Mutational analysis of a minibinder against filamentous hemagglutinin

The surface that the binder covers on filamentous hemagglutinin, from an unclassified Leptolyngbyaceae, is a largely hydrophobic patch of strands and loops extending to the C terminus of the target sequence. The binder, 82 residues long, pairs its second strand with the target's last strand and runs a loop along another.

Target sequence: MQISASGFGGGLTAGVALTNGIASTRGILVQGNTPIGSSANFLYSNGVLRFDRDGTGSGAAVAIATFTGNPALSVNQISIVA

Starting binder sequence: GGEEYYSSSMFLAFIIETKKGEVWIVLAPAKKRKRAIRAALKLFKEKGGTKLYMNPFDIDKPVDYVENIPVTIAELEAILAQ

Here is the predicted structure of the unmutated complex.
């Protein structure tokens, strides 16, 4: 079975930690709703995690999780499976 | 042959909440569901999870809201046994 290593697009790599708020070739977690750069962004605000596969590109972000109580979320809490 | 067929735009977010109020997330393409389940169950045990959710999402169909879908260890283990 041939399994794609990257299903998220936008330069994300399985098992690689996301960059918190700074654009990178590996994907970004942004504290807010405004993506940065053209790589994949995870956007976190008001307890809602969104994914935007092309960052500032034309694609809209997708809500993927909601967290009661608006907990803190940092890059080390997100794992990507290859 | 033998692999499950999913739209390439479909993904799963596994959400783990702990007694301490931490959240942990495992993300995967839907076609890697079994590998993602194994990773999520391992992380659930390692972090002392108390609540577990599995949210499908489609990166081609943006939504502004998601309600987390609870899932049990037994339900995930049943999928692994298929």
């Amino acid at each position: 079975m041939q399994i794609s290593a990257s299903g998220f697009g936008g330069g994300l790599t399985a098992g690689v930690a996301l960059t918190n708020g700074i654009a990178s070739t590996r994907g970004i977690l942004v504290q807010g709703n405004t993506p940065i750069g053209s790589s994949a962004n995870f956007l976190y605000s008001n307890g809602v995690l969104r994914f935007d596969r092309d960052g500032t590109g034309s694609g809209a972000a997708v809500a993927i999780a909601t967290f009661t109580g608006n907990p803190a979320l940092s890059v080390n809490q997100i794992s990507i499976v290859a | 042959g033998g692999e499950e067929y999913y739209s390439s735009s479909m993904f799963l977010a596994f959400i783990i909440e702990t007694k301490k109020g931490e959240v942990w997330i495992v993300l995967a393409p839907a076609k890697k569901r079994k590998r993602a389940i194994r990773a999520a169950l391992k992380l659930f045990k390692e972090k002392g999870g108390t609540k577990l959710y599995m949210n499908p999402f489609d990166i081609d169909k943006p939504v502004d809201y998601v309600e987390n879908i609870p899932v049990t260890i037994a339900e995930l283990e049943a999928i692994l046994a298929q």

All structures here are computed, and every gain, loss or lack of change is an estimate rather than a measurement. Each mutant is built on and compared with the reference, the best design so far, and replaces it only by ranking better. Mutations are always in the binder, and the target's residues are identified as such.

1. In A39R/N55V, A39 on the first helix grazes target V81, and N55 on the third strand hydrogen-bonds to the backbone of target I64. The mutant ranks worse. R39 gains a hydrogen bond to target S79, but V55 can only rest against target I64. The lost backbone bond may outweigh the new one, or arginine may suit this site poorly.

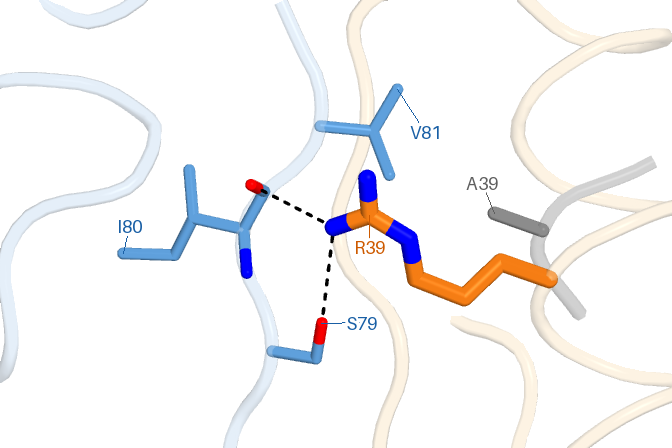
A39R beside target S79, I80 and V81, with the old side chain gray, the new one orange and target residues blue. Here and below, any dashes link polar atoms that lie close in one sampled model; the text counts only contacts that most of the models share.

2. I15A/P29R alters I15, a first-strand residue against target A65 and F67, and P29, a second-strand residue just reaching target V81. It is predicted to bind more tightly and becomes the reference. A15 still meets target F67, R29 lies against target G7 and F8, and binder A13 and E17 gain contacts. A smaller residue 15 may let the strand settle closer, although either mutation could be responsible.

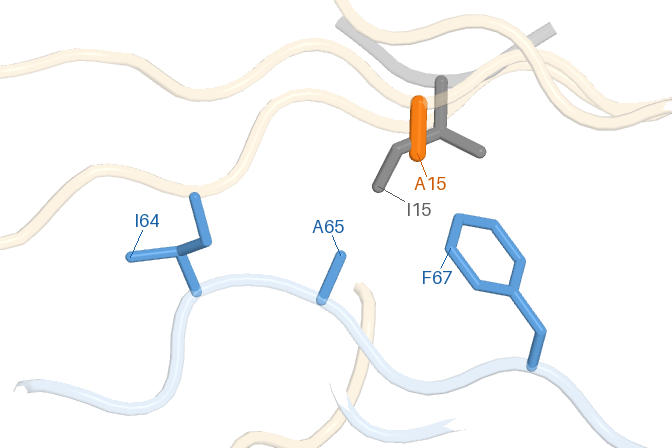
I15A with target I64, A65 and F67.

3. F11A/E17M changes two first-strand residues, F11 against target F8 and R53, and E17 against target F67. Predicted binding is essentially unchanged. A11 keeps the contact with target F8 and M17 that with F67, suggesting that neither the ring nor the charge is essential here.

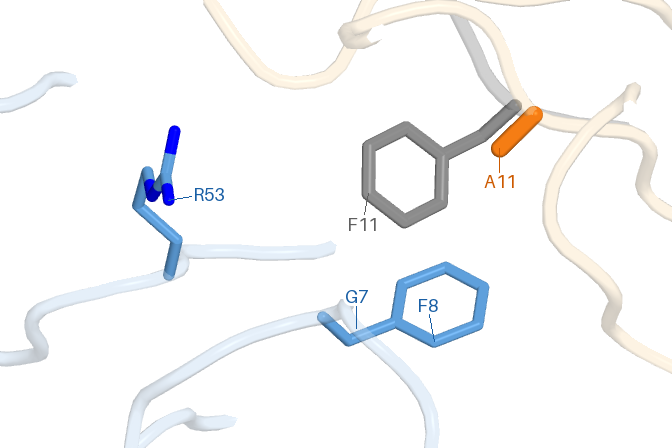
F11A with target G7, F8 and R53.

4. A13Y/R29G replaces A13, which touches target I64 from the first strand, and R29, which lies on target G7 and F8. The pair is expected to reduce affinity sharply. Y13 reaches target I64 and A65, G29 has no lasting contact, and binder N55 loses its backbone bond. The ring may wedge the surfaces apart, and the missing arginine may add to the cost.

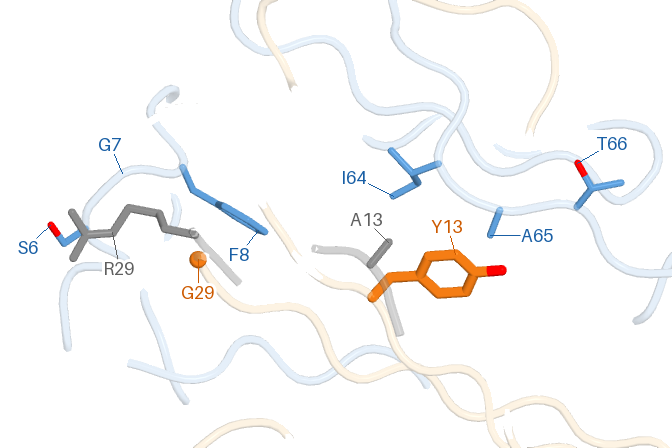
A13Y and R29G with target S6 to F8 and I64 to T66.

5. A28D/A36Y enlarges two alanines near target V81: A28 contacts it from the second strand, and A36 brushes it from the first helix. This mutant ranks far worse, and its complex cannot be modelled reliably. A charge and a ring beside the valine could disturb the interface or the binder's fold, but there are no contacts to confirm this.

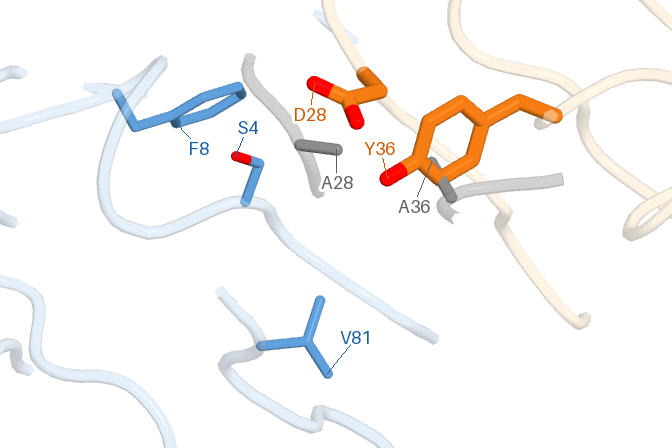
A28D and A36Y with target S4, F8 and V81.

6. V23P/I25L lies in the second strand. V23 touches target F67, P71 and L73, while I25 touches target L49, F67 and I78 and pairs with the backbone of Q77 and S79. The change is predicted to boost binding, and the mutant becomes the reference. P23 keeps the valine's contacts, L25 trades target F67 for I64 with pairing intact, and binder E17 gains hydrogen bonds to target T68. The two side chains probably fit this hydrophobic patch better together.

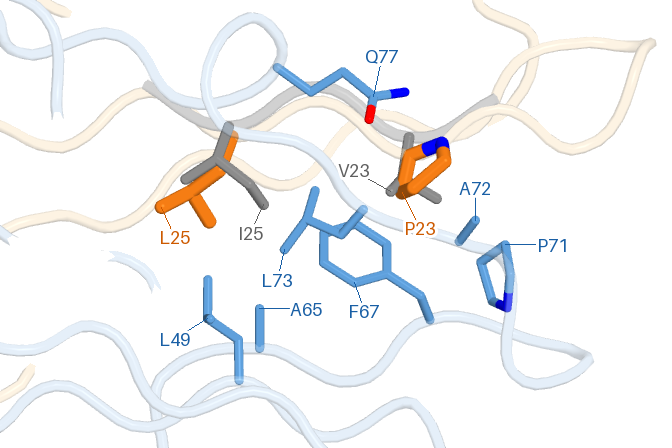
V23P and I25L amid target L49, F67, P71, L73 and Q77.

7. N55M/N68L removes two asparagines, N55 bonded to the backbone of target I64 and the loop residue N68 bonded to that of target T66. Much weaker binding is predicted. Both replacements only skim the target. Exposed backbone needs polar partners, which hydrophobic side chains cannot supply, and this would also explain the result with N55V.

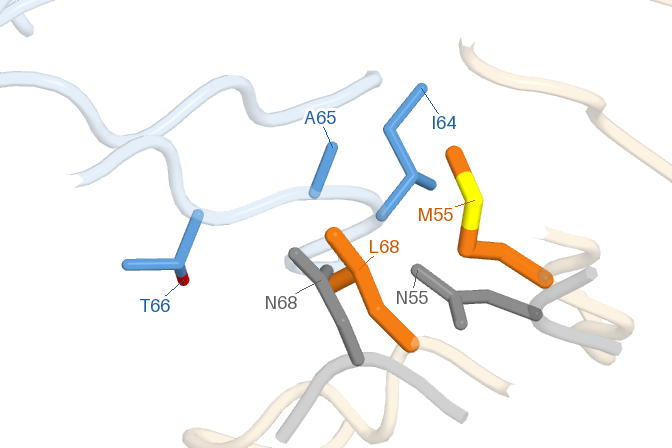
N55M and N68L with target I64, A65 and T66.

8. In R35K/V63A, helical R35 touches target V81 and bonds to the backbone of target A82, while the loop residue V63 pairs with target A63. The ranking hardly moves. K35 loses the hydrogen bond, whereas binder A63 pairs with both target A61 and A63. Backbone pairing plausibly needs little from this side chain, though a gain and a loss may cancel.

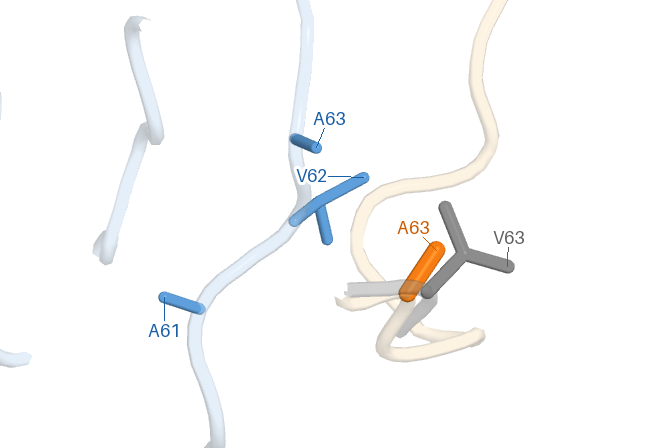
V63A with target A61, V62 and A63.

9. I59D/D64W changes two loop residues, I59 against target F51 and R53, and D64 at the fringe of target R50 and A63. No appreciable effect on affinity is expected. D59 adds a salt bridge to target R53, and W64 meets target N33 and R50. The cost of shedding water from the aspartate may offset these gains.

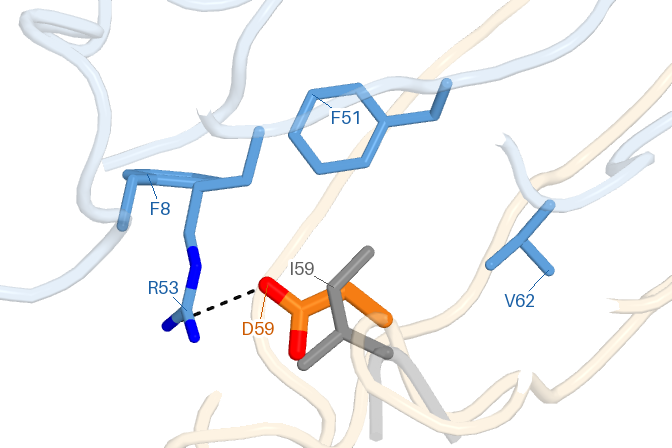
I59D with target F8, F51, R53 and V62.

10. R29Q/K32V removes the charges of R29, on target G7 and F8, and K32, a loop residue touching target A82. The mutant ranks level with the reference. Q29 retains target G7 and V32 retains A82, so neither positive charge appears necessary.

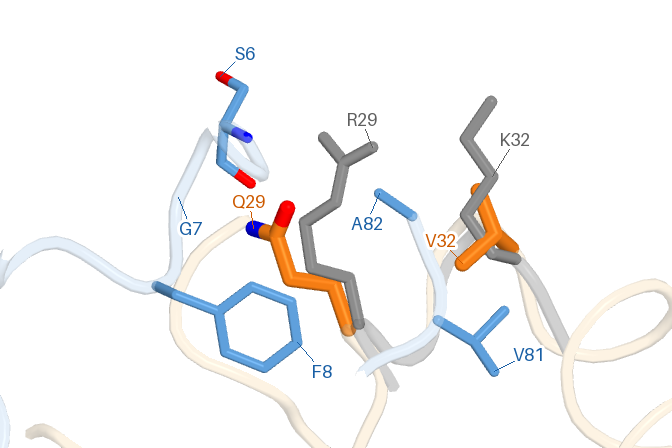
R29Q and K32V with target S6 to F8, V81 and A82.

11. W24R/A28K places basic residues in the second strand, where W24 touches target Q77 and A28 touches target V81. It is predicted to diminish binding. R24 keeps its contact and K28 bonds to the backbone of target A82, but binder R35 loses target V81. As with A28D, a larger, charged residue 28 may crowd this corner, though losing the tryptophan could also matter.

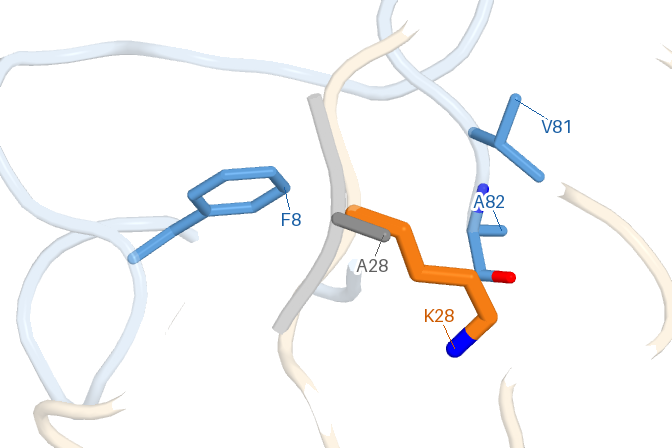
A28K with target F8, V81 and A82.

12. A28G/I59P alters A28, against target V81, and I59, against target F51 and R53. The pair is expected to enhance affinity and is carried into the reference. G28 makes only slight contact, binder V26 and A39 now meet target V81, and P59 keeps the isoleucine's partners. Glycine may make room and proline may stiffen the loop, but their effects are not separated.

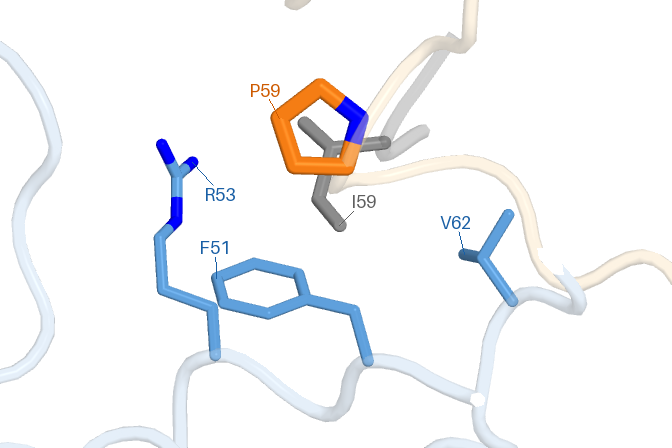
I59P with target F51, R53 and V62.

13. I16M/P23A changes I16, a first-strand residue scarcely reaching target F67, and P23, which touches target F67, P71 and L73. Predicted affinity stays about the same. M16 remains marginal and A23 loses only target L73, which suggests that proline is not required.

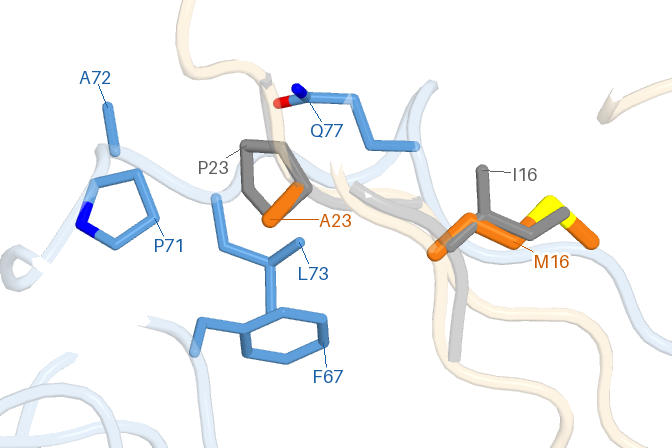
I16M and P23A with target F67, P71, A72, L73 and Q77.

14. I16Y/A39W introduces aromatic rings at I16, on the margin of target F67, and A39, now against target V81. It ranks far worse, with no dependable model of the complex. Since A39R also belongs to a poorer mutant, space at position 39 may be limited, although the tyrosine could be at fault.

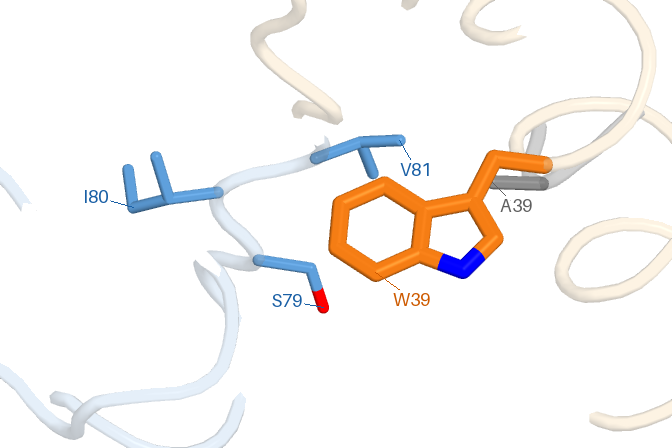
A39W, laid onto the earlier design's pose, with target S79, I80 and V81.

15. A13Y/I16Y puts tyrosines in place of A13, against target I64, and I16, near target F67. A large drop in binding is predicted, and the binder's placement is uncertain. Each tyrosine has now appeared in two much poorer mutants, though never alone. Rings at these positions may crowd the interface or the binder's core.

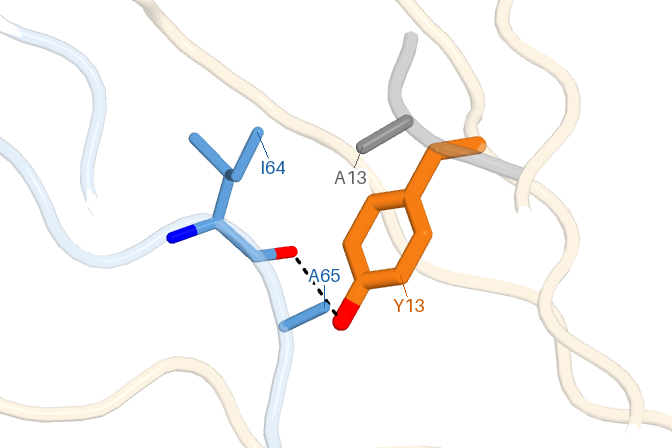
A13Y with target I64 and A65.

16. A13L/V26L enlarges A13, against target I64, and V26, a second-strand residue against target V81. The mutant ranks neither better nor worse. L13 extends to target A65 and L26 keeps target V81, while binder E17 loses its bonds to target T68. Position 13 thus seems to accommodate leucine more readily than the longer, rigid tyrosine.

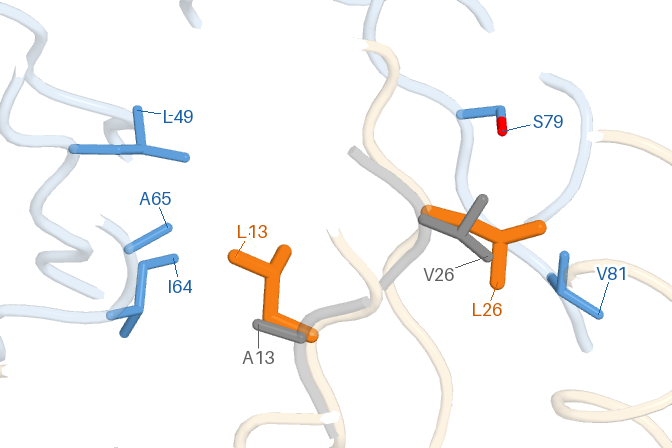
A13L and V26L with target L49, I64, A65, S79 and V81.

17. F57K/Y65W replaces F57, a third-strand residue against target F51, V62 and I64, and Y65, a loop residue grazing target A63. It is predicted to bind far more weakly. The binder shifts, K57 finds no stable partner, and W65 lies along target V62 to I64. Exchanging a well-packed ring for a charge is the likeliest cause, although W65 may contribute.

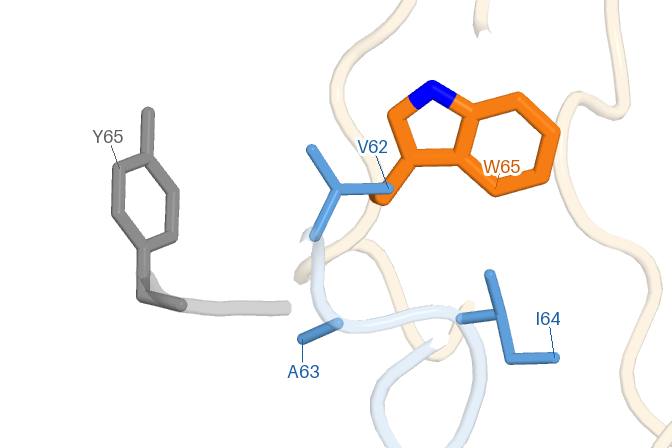
Y65W with target V62, A63 and I64, the old binder laid onto the new pose.

18. In L25S/Y65I, L25 contacts target L49 and I78 and pairs with Q77 and S79, while Y65 just reaches target A63. Predicted binding is greatly diminished. S25 keeps only glancing contacts and no pairing, and I65 loses touch with the target. Serine probably leaves the hydrophobic site unfilled, but both mutants lacking Y65 fare badly, so that residue may also matter.

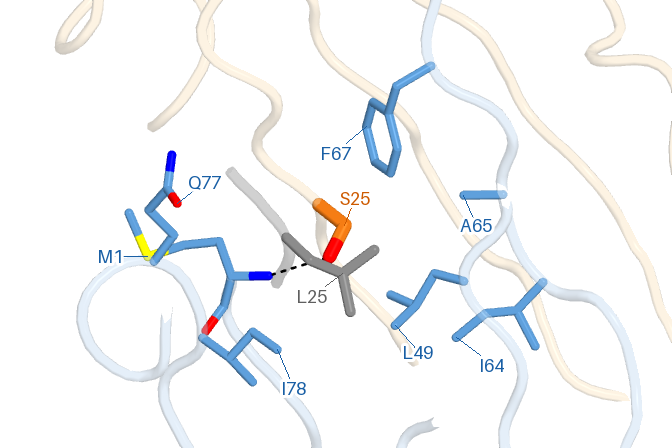
L25S amid target L49, I64, F67, Q77 and I78.

The best design overall is mutant 12, which carries I15A/V23P/I25L/A28G/P29R/I59P. It ranks far better than the starting binder, and its interface is modelled with confidence.

Final binder sequence: GGEEYYSSSMFLAFAIETKKGEPWLVLGRAKKRKRAIRAALKLFKEKGGTKLYMNPFDPDKPVDYVENIPVTIAELEAILAQ

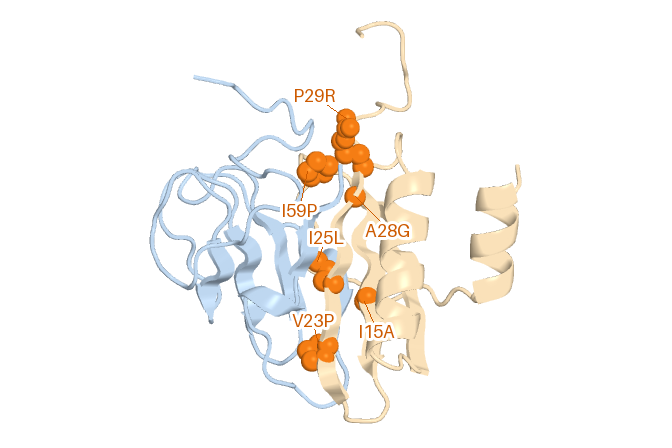
The final complex, with the target pale blue, the binder pale orange and side chains that differ from the start as orange spheres.

The predictions favor a binder that satisfies this target's exposed backbone and covers the hydrophobic residues beside it. Binder L25 and L27 pair with target Q77, S79 and V81, with aliphatic side chains against target L49, I78, F42 and I80. Binder F57 sets a ring against target F51, V62 and I64. Along the other strand, binder residue 63 pairs with target A63, while asparagines at 55 and 68 bond to the backbone of target I64 and T66.

Compact side chains are favored at binder positions 15 and 23, near target F67, and at 28 and 39, near target V81. Proline suits position 59, while the charges at 17, 29 and 32 appear dispensable. Because mutations are only tested in pairs, the cautions are inferences: avoid tyrosine at 13 or 16, large or charged residues at 28, 36 and 39, hydrophobic replacements for the two asparagines, polar residues at 25 or 57, and possibly the loss of Y65.